Designing a nanobody against an anti-sigma factor antagonist

How do we grip a surface that is partly greasy and partly charged? Our target is an anti-sigma factor antagonist from Micromonosporaceae, and its largely helical site places hydrophobic side chains beside lysine, arginine and acidic residues. A binder has to cover the former without stranding the latter away from water. All the structures and binding effects we discuss are computed, and none is measured.

Here is the target: MELLLSSEQGHDCTIVAVTGDLDLSTSHQLRRRLQTAIEEGARQVVVDLGGVGFMDSSALGMLVVTFKQLRNLGGRLCLAAPRGITRTVIEITAVDKAIDVYDTVAEAEASAAGR

Here is the starting nanobody: QVQLQESGGGLVQAGGSLRLSCAASGGTSSIVAMAWFRQAPGKAREFAAGIMIIIDFTDYEDSVKGRFTISRDNAKNTMYLQMNSLKPEDTAVYYCAAASRSSKAKIDSEDSYDYWGKGTQVTVSS

Predicted complex (target, then binder):
Amino acid sequence: MELLLSSEQGHDCTIVAVTGDLDLSTSHQLRRRLQTAIEEGARQVVVDLGGVGFMDSSALGMLVVTFKQLRNLGGRLCLAAPRGITRTVIEITAVDKAIDVYDTVAEAEASAAGR
Amino acid sequence: QVQLQESGGGLVQAGGSLRLSCAASGGTSSIVAMAWFRQAPGKAREFAAGIMIIIDFTDYEDSVKGRFTISRDNAKNTMYLQMNSLKPEDTAVYYCAAASRSSKAKIDSEDSYDYWGKGTQVTVSS
């Protein structure tokens, strides 16, 4: 399954929406989109997982690397709206001890305000 | 019930190295993260380094980045802290800590950690 990706500017953040499965064969597409956003100056980044049907540990690893990259630049990466199996993977791995995870994109945007 | 035992502390000259170990025993299958905290005399206990068990993530307090390396041997249920280029301000009691999934606190927060070792003294002389 191929990813559908979109980027939009929120208040004080960049929102990258992902639709499809995030796995070893697809995660590079999201990685490239996130790198492009960072190169263009994005520092507060929300990854909207609402359209993600499956996510594996390779995709989480890529997100963790990007999170650390943004933190080193004085920015932040957070996750929004994980559903189904994606939410289960976050819970099993406890990745939310490293990366902020919000139930909705609106909550994630609010967290970026004034940062 | 998880038990944590630190070892490897001691007296070392500035510029030297030490390797701390933390062996975990008991019901360790619930552990999702481990960390080293340190408490210098007269100071609050502070996060030094942390490691997640399932994903490849480590984190460090700014003053130790590049000098300290946290690692884990999953087969032995043992966490290590390699401490290089030690400074007198690194003098502290170093505590091993382990977190279960029951807390939503972050890896660098004391509130994440349910289990604590008794601590091991590290003293760095000038």
């Amino acid at each position: 399954m191929e990813l559908l990706l979109s980027s939009e500017q929120g208040h004080d953040c960049t929102i990258v929406a992902v639709t499809g499965d995030l796995d070893l064969s697809t995660s590079h597409q999201l990685r490239r989109r996130l790198q492009t956003a960072i190169e263009e100056g994005a520092r507060q980044v929300v990854v909207d997982l609402g359209g993600v049907g499956f996510m594996d540990s390779s995709a989480l690893g890529m997100l963790v690397v990007t999170f650390k990259q943004l933190r080193n630049l004085g920015g932040r990466l957070c996750l929004a709206a994980p559903r189904g199996i994606t939410r289960t993977v976050i819970e099993i791995t406890a990745v939310d001890k490293a990366i902020d995870v919000y139930d909705t994109v609106a909550e994630a945007e609010a967290s970026a305000a004034g940062r | 019930q998880v038990q944590l035992q630190e070892s490897g502390g001691g007296l070392v000259q500035a510029g030297g190295s030490l390797r701390l170990s933390c062996a975990a025993s008991g019901g360790t299958s619930s552990i999702v993260a481990m960390a080293w905290f340190r408490q210098a005399p007269g100071k609050a206990r502070e996060f030094a380094a942390g490691i997640m068990i399932i994903i490849d993530f480590t984190d460090y307090e700014d003053s130790v980045k590049g000098r300290f390396t946290i690692s884990r041997d999953n087969a032995k249920n043992t966490m290590y802290l390699q401490m290089n280029s030690l400074k007198p301000e690194d003098t502290a009691v170093y505590y091993c800590a382990a977190a279960s999934r029951s807390s939503k606190a972050k890896i660098d927060s004391e509130d994440s950690y349910d289990y604590w070792g008794k601590g091991t003294q590290v003293t760095v002389s000038s």

Numbering runs sequentially along each chain, with no antibody scheme. Mutations are always in the nanobody, and the residues they contact belong to the target. We compare each candidate with the best so far, which we call the working design.

1. After M to D at position 52, I to P at 55, R to N at 101 and S to Y at 103, the binder shows a large predicted loss in affinity. No reliable pose emerges. Originally, the nanobody's M52 rests on target A94 and its I55 on T93 and V95, so a charge and a rigid proline plausibly suit this patch poorly. We keep the starting design.

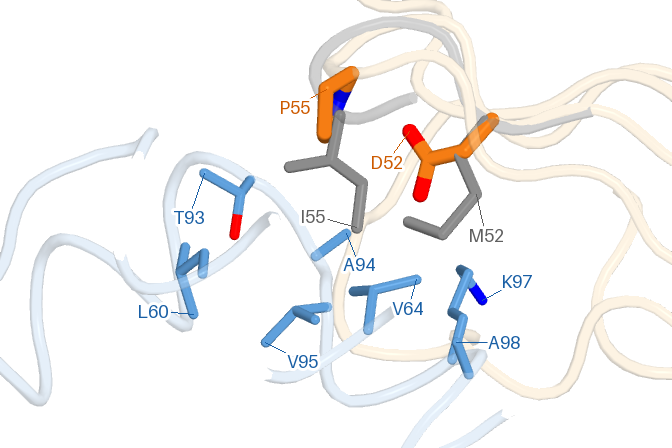
M to D at 52 and I to P at 55, overlaid on the earlier pose near target T93, A94 and V95, with old side chains gray, new ones orange and target residues blue. Throughout, dashed lines are the polar contacts of just the one model drawn; only those that persist from model to model count as bonds in the text.

2. When V to A at position 32, F to W at 57 and S to L at 100 are introduced, predicted binding declines sharply, and the pose is uncertain. The nanobody's F57, in CDR2, lies against target V64, F67, K68 and A98. Tryptophan may be too bulky there, while alanine at 32 offers less surface to A94.

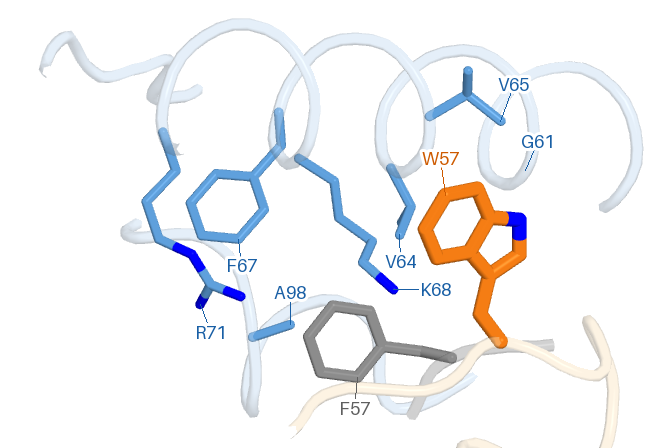
F to W at 57, with target V64, F67, K68 and A98.

3. Computationally, the binder carrying R to S at position 101 compares unfavorably with the working design. This CDR3 arginine hydrogen-bonds to the backbone of target I92, whereas serine finds no lasting partner. The nanobody's V32 and S112 also lose contacts with target K97. In this background, the short side chain apparently cannot replace arginine's reach.

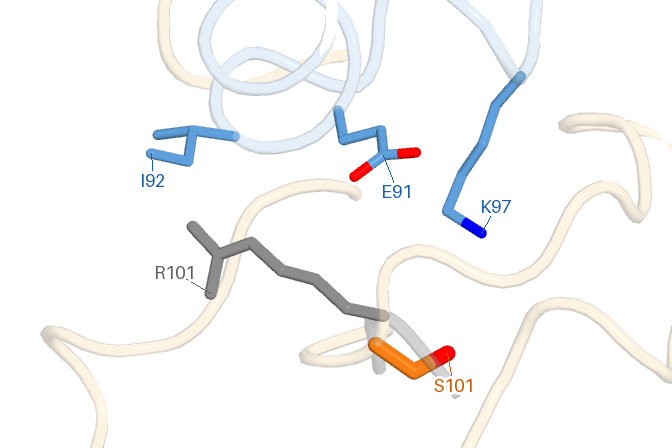
R to S at 101, with target E91, I92 and K97.

4. Probably, V to T at position 32, F to I at 57, S to D at 100 and R to Y at 101 leave the binder holding the target far less tightly. Isoleucine touches target G61 and V64 but gives up the ring's contacts with F67, K68 and A98. Threonine shifts from A94 and K97 to I92, tyrosine loses the bond to I92, and aspartate only grazes K97. Any of these could contribute.

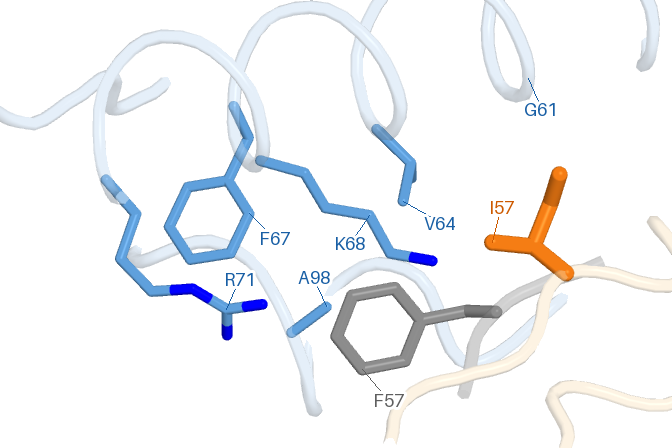
F to I at 57, with target G61, V64, F67, K68 and A98.

5. T to S at position 58, compared with the working design, produces tighter predicted binding. This CDR2 residue loses a methyl group and goes from brushing target K68 to brushing R71. Such faint contacts do not explain the gain. This candidate becomes the working design.

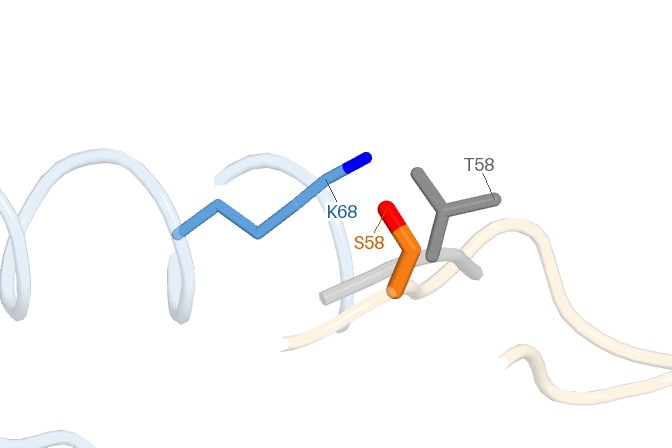
T to S at 58, beside target K68.

6. M to W at position 52, F to D at 57 and I to T at 107 are worth a look, because they severely impair predicted binding. No pose is dependable. Aspartate replaces a ring now lying against target F67, K68, R71 and A98, and the nearby positive charges may not repay the lost packing. Tryptophan could also crowd A94 and K97.

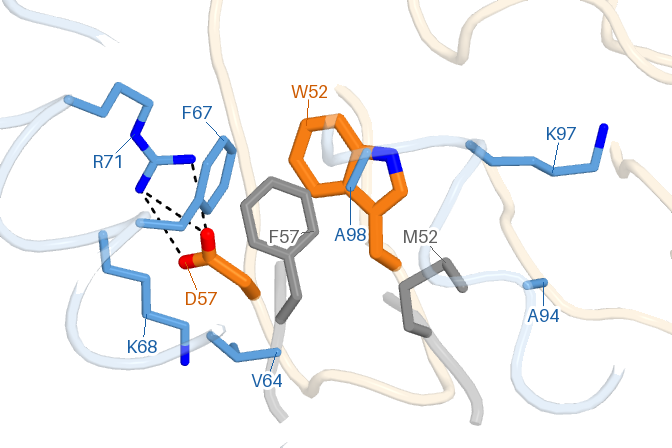
F to D at 57 and M to W at 52, with target F67, K68, R71, A94 and K97.

7. After V to I at position 32, R to M at 101 and A to V at 105, the binder shows a steep drop in computed affinity. Methionine cannot donate arginine's hydrogen bond to target I92, and the other mutations add bulk beside K97. Without a trustworthy pose, these remain possible explanations.

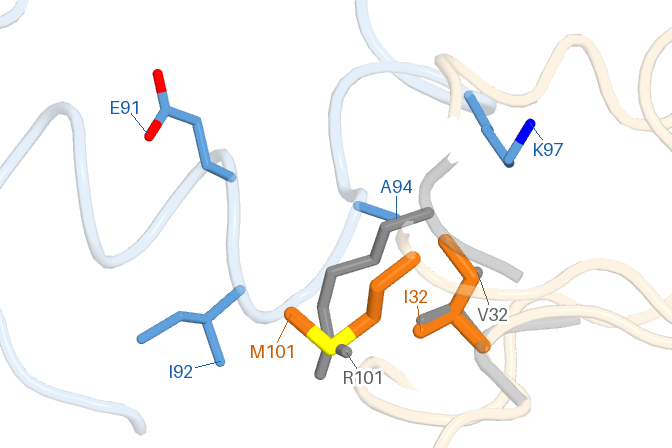
R to M at 101 and V to I at 32, overlaid on the earlier pose near target I92, A94 and K97.

8. When I to L at position 55, F to L at 57, D to G at 59 and S to N at 112 enter the working design, modelled binding falls heavily, with no convincing pose. Glycine removes the salt bridge from the nanobody's D59 to target R71. The leucines stay hydrophobic but change shape against the V64 and F67 patch, and asparagine may disturb serine's bond to K97.

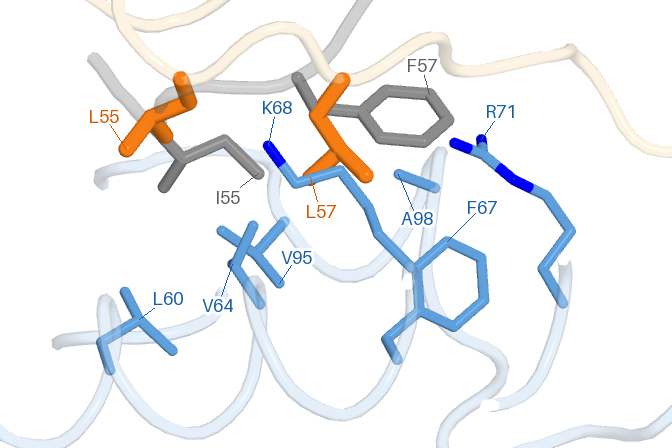
F to L at 57 and I to L at 55, with target V64, F67, K68 and V95.

9. Computationally, the binder carrying V to T at position 32, S to Y at 103 and I to K at 107 compares very unfavorably with the working design. Its placement is unresolved. All three original residues meet target K97, those at 103 and 107 through their backbones. A large ring and another positive charge might unsettle CDR3 around that lysine.

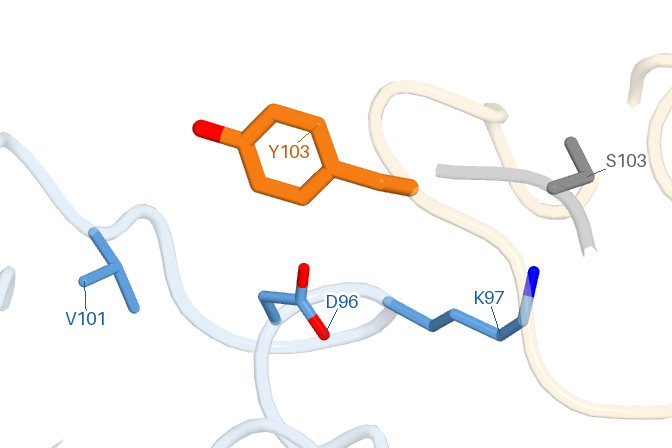
S to Y at 103, overlaid on the earlier pose near target D96 and K97.

10. Probably, A to L at position 99, S to G at 103, A to P at 105 and K to R at 106 leave the binder attached much more weakly. No clear pose results. The nanobody's A105 has a backbone bond to target K97, and its K106 engages D96, K97 and D100. Proline restricts the backbone, so it may distort this stretch of CDR3.

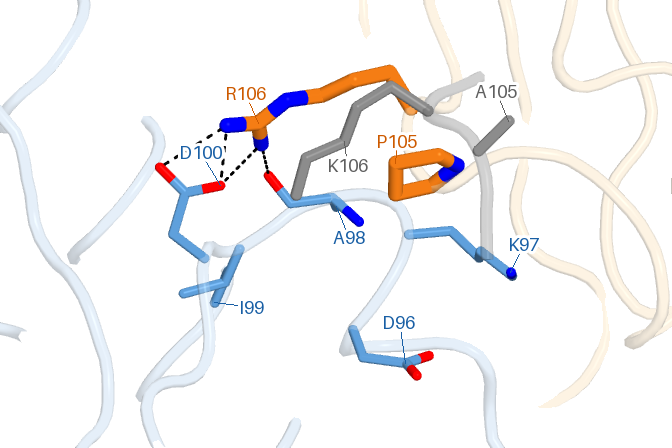
K to R at 106 and A to P at 105, with target D96, K97 and D100.

11. M to L at position 52, S to T at 58, R to S at 101 and S to G at 103 together produce tighter computed binding. Leucine preserves packing on target A94 and K97, and the restored threonine bonds to K68 through its backbone. Positions 101 and 103 surrender their hydrogen bonds to I92 and K97. Notice that serine at 101 was unfavorable alone, so context seems to matter. We carry the whole set forward without crediting any one mutation.

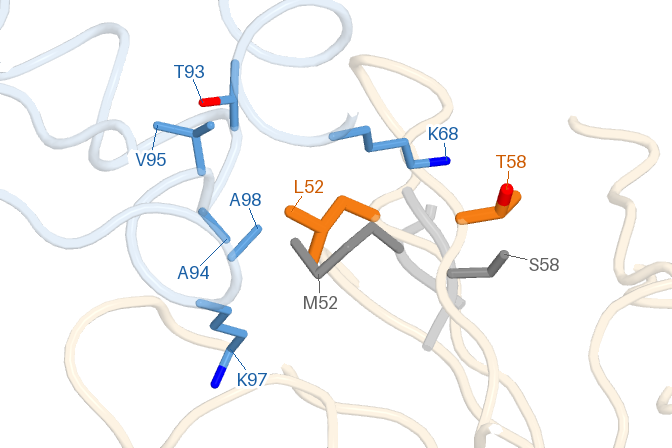
M to L at 52 and S to T at 58, with target K68, A94 and K97.

12. T to N at position 58, S to A at 101 and K to M at 106 deserve attention, because they greatly weaken predicted binding. Asparagine retains the backbone bond to target K68, and alanine gives up only a faint touch on K97. Methionine packs against K97, A98 and I99 but forfeits lysine's salt bridge to D100 and its bond to the D96 backbone. That polar loss is the likeliest cause.

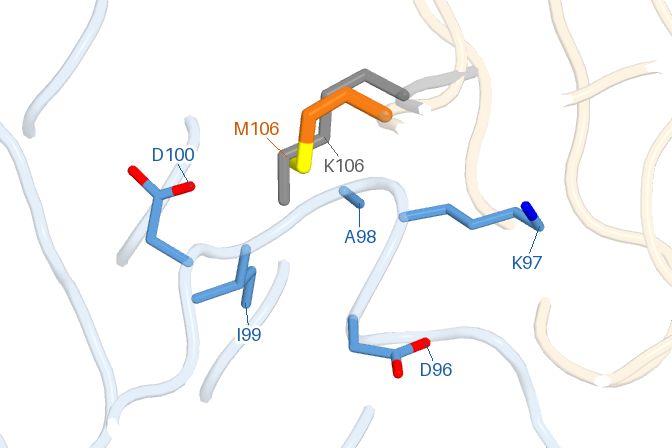
K to M at 106, with target D96 through D100.

13. After A to N at position 33, I to V at 55 and D to G at 56, the binder shows a predicted gain in affinity. In CDR1, alanine hardly reached target K97, but asparagine packs against it and hydrogen-bonds to it. Valine keeps L60, T93 and V95 and adds G61, while position 56 has no steady contact either way. The nanobody's S101 and S112 gain backbone bonds to K97 as its A105 loses one and its L52 loses packing there. Better coordination of that lysine may help, and we adopt all three mutations.

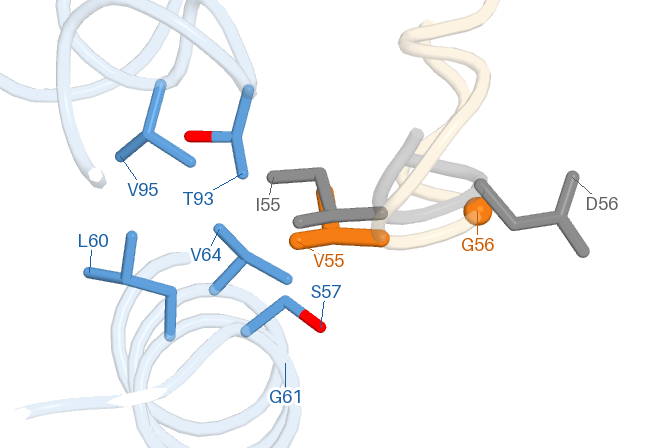
I to V at 55 and D to G at 56, with target L60, G61, T93 and V95.

14. When V to L at position 32, V to I at 55, F to Y at 57 and S to G at 112 are introduced, predicted binding declines. Tyrosine keeps the ring's packing and adds a hydrogen bond to target R71. However, glycine loses serine's bonds to K97, leucine only skims A94, and isoleucine trades L60 and G61 for V64. These losses may outweigh the new bond.

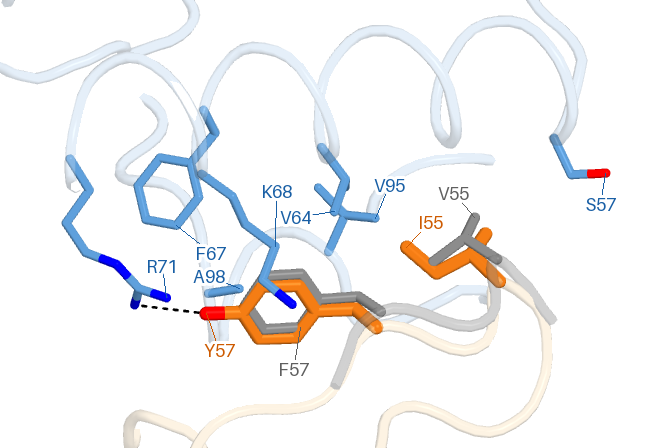
F to Y at 57 and V to I at 55, with target V64, F67, R71 and V95.

15. Computationally, the binder carrying K to R at position 106 compares unfavorably with the working design. The salt bridge to target D100 survives, but hydrogen bonding moves from the backbone of D96 to those of K97 and A98. Since this mutation stands alone, we can infer that lysine's geometry matters beyond its charge.

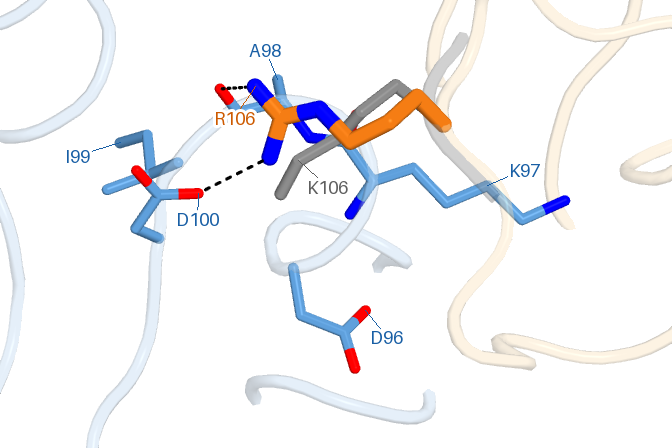
K to R at 106, with target D96, K97, A98 and D100.

16. Probably, L to M at position 52, G to S at 103 and I to L at 107 leave the binder gripping far less tightly. No credible pose remains. Leucine at 52 had covered target A94 and V95, and the backbone at 107 had paired with that of K97. The first two mutations restore starting residues, which casts suspicion on the third, although it is not tested alone.

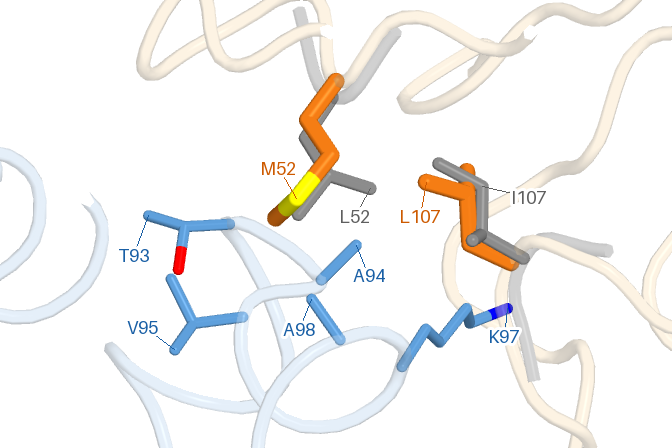
L to M at 52 and I to L at 107, with target A94, V95 and K97.

17. L to H at position 52, I to V at 54, V to I at 55 and S to N at 112 produce much looser modelled binding, with no settled pose. Polar histidine replaces the leucine against target A94 and V95, and valine shortens the side chain covering I92 and T93. These changes could loosen CDR2, while asparagine may upset serine's bonds to K97.

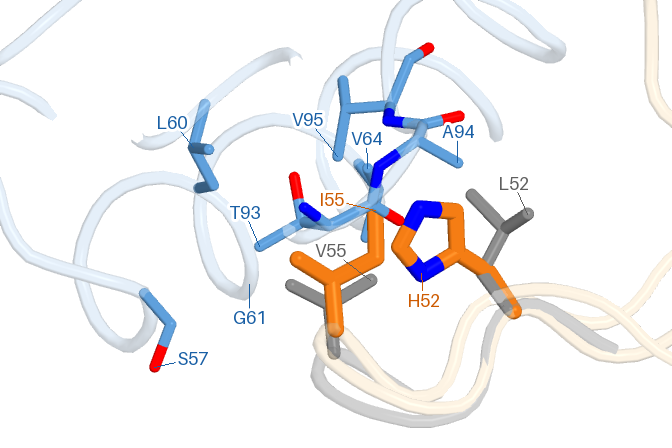
V to I at 55 and L to H at 52, overlaid on the earlier pose near target L60, T93, A94 and V95.

Our best design is therefore candidate 13, predicted to bind far better than the start, with a confidently modelled interface. It carries N33, L52, V55, G56, S101 and G103, and position 58 is back to threonine.

Here is its sequence: QVQLQESGGGLVQAGGSLRLSCAASGGTSSIVNMAWFRQAPGKAREFAAGILIIVGFTDYEDSVKGRFTISRDNAKNTMYLQMNSLKPEDTAVYYCAAASSSGKAKIDSEDSYDYWGKGTQVTVSS

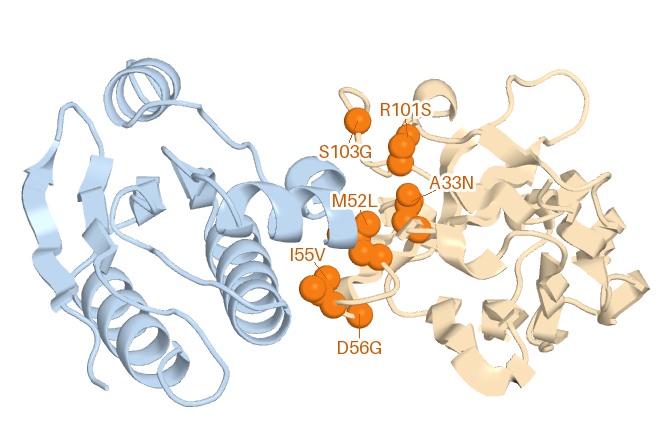
The final complex, with the target pale blue, the nanobody pale orange and side chains that differ from the start as orange spheres.

So what does this target want? The predictions favor medium-sized aliphatic side chains at nanobody positions 32, 52, 54 and 55, covering target L60, G61 and I92 through V95. They favor an aromatic ring at 57 against V64, F67, K68 and A98, with an acid at 59 facing R71. Around target K97, they favor small, neutral hydrogen-bonding residues, the nanobody's N33, S101 and S112, along with the backbone of its I107. At 106, they favor lysine, reaching both D100 and the D96 backbone.

The predictions discourage polar or bulky replacements at 52, losing the ring at 57, and replacing the lysine at 106, even with arginine. Only the last has support from an isolated mutation; the others are inferences from mutations made together.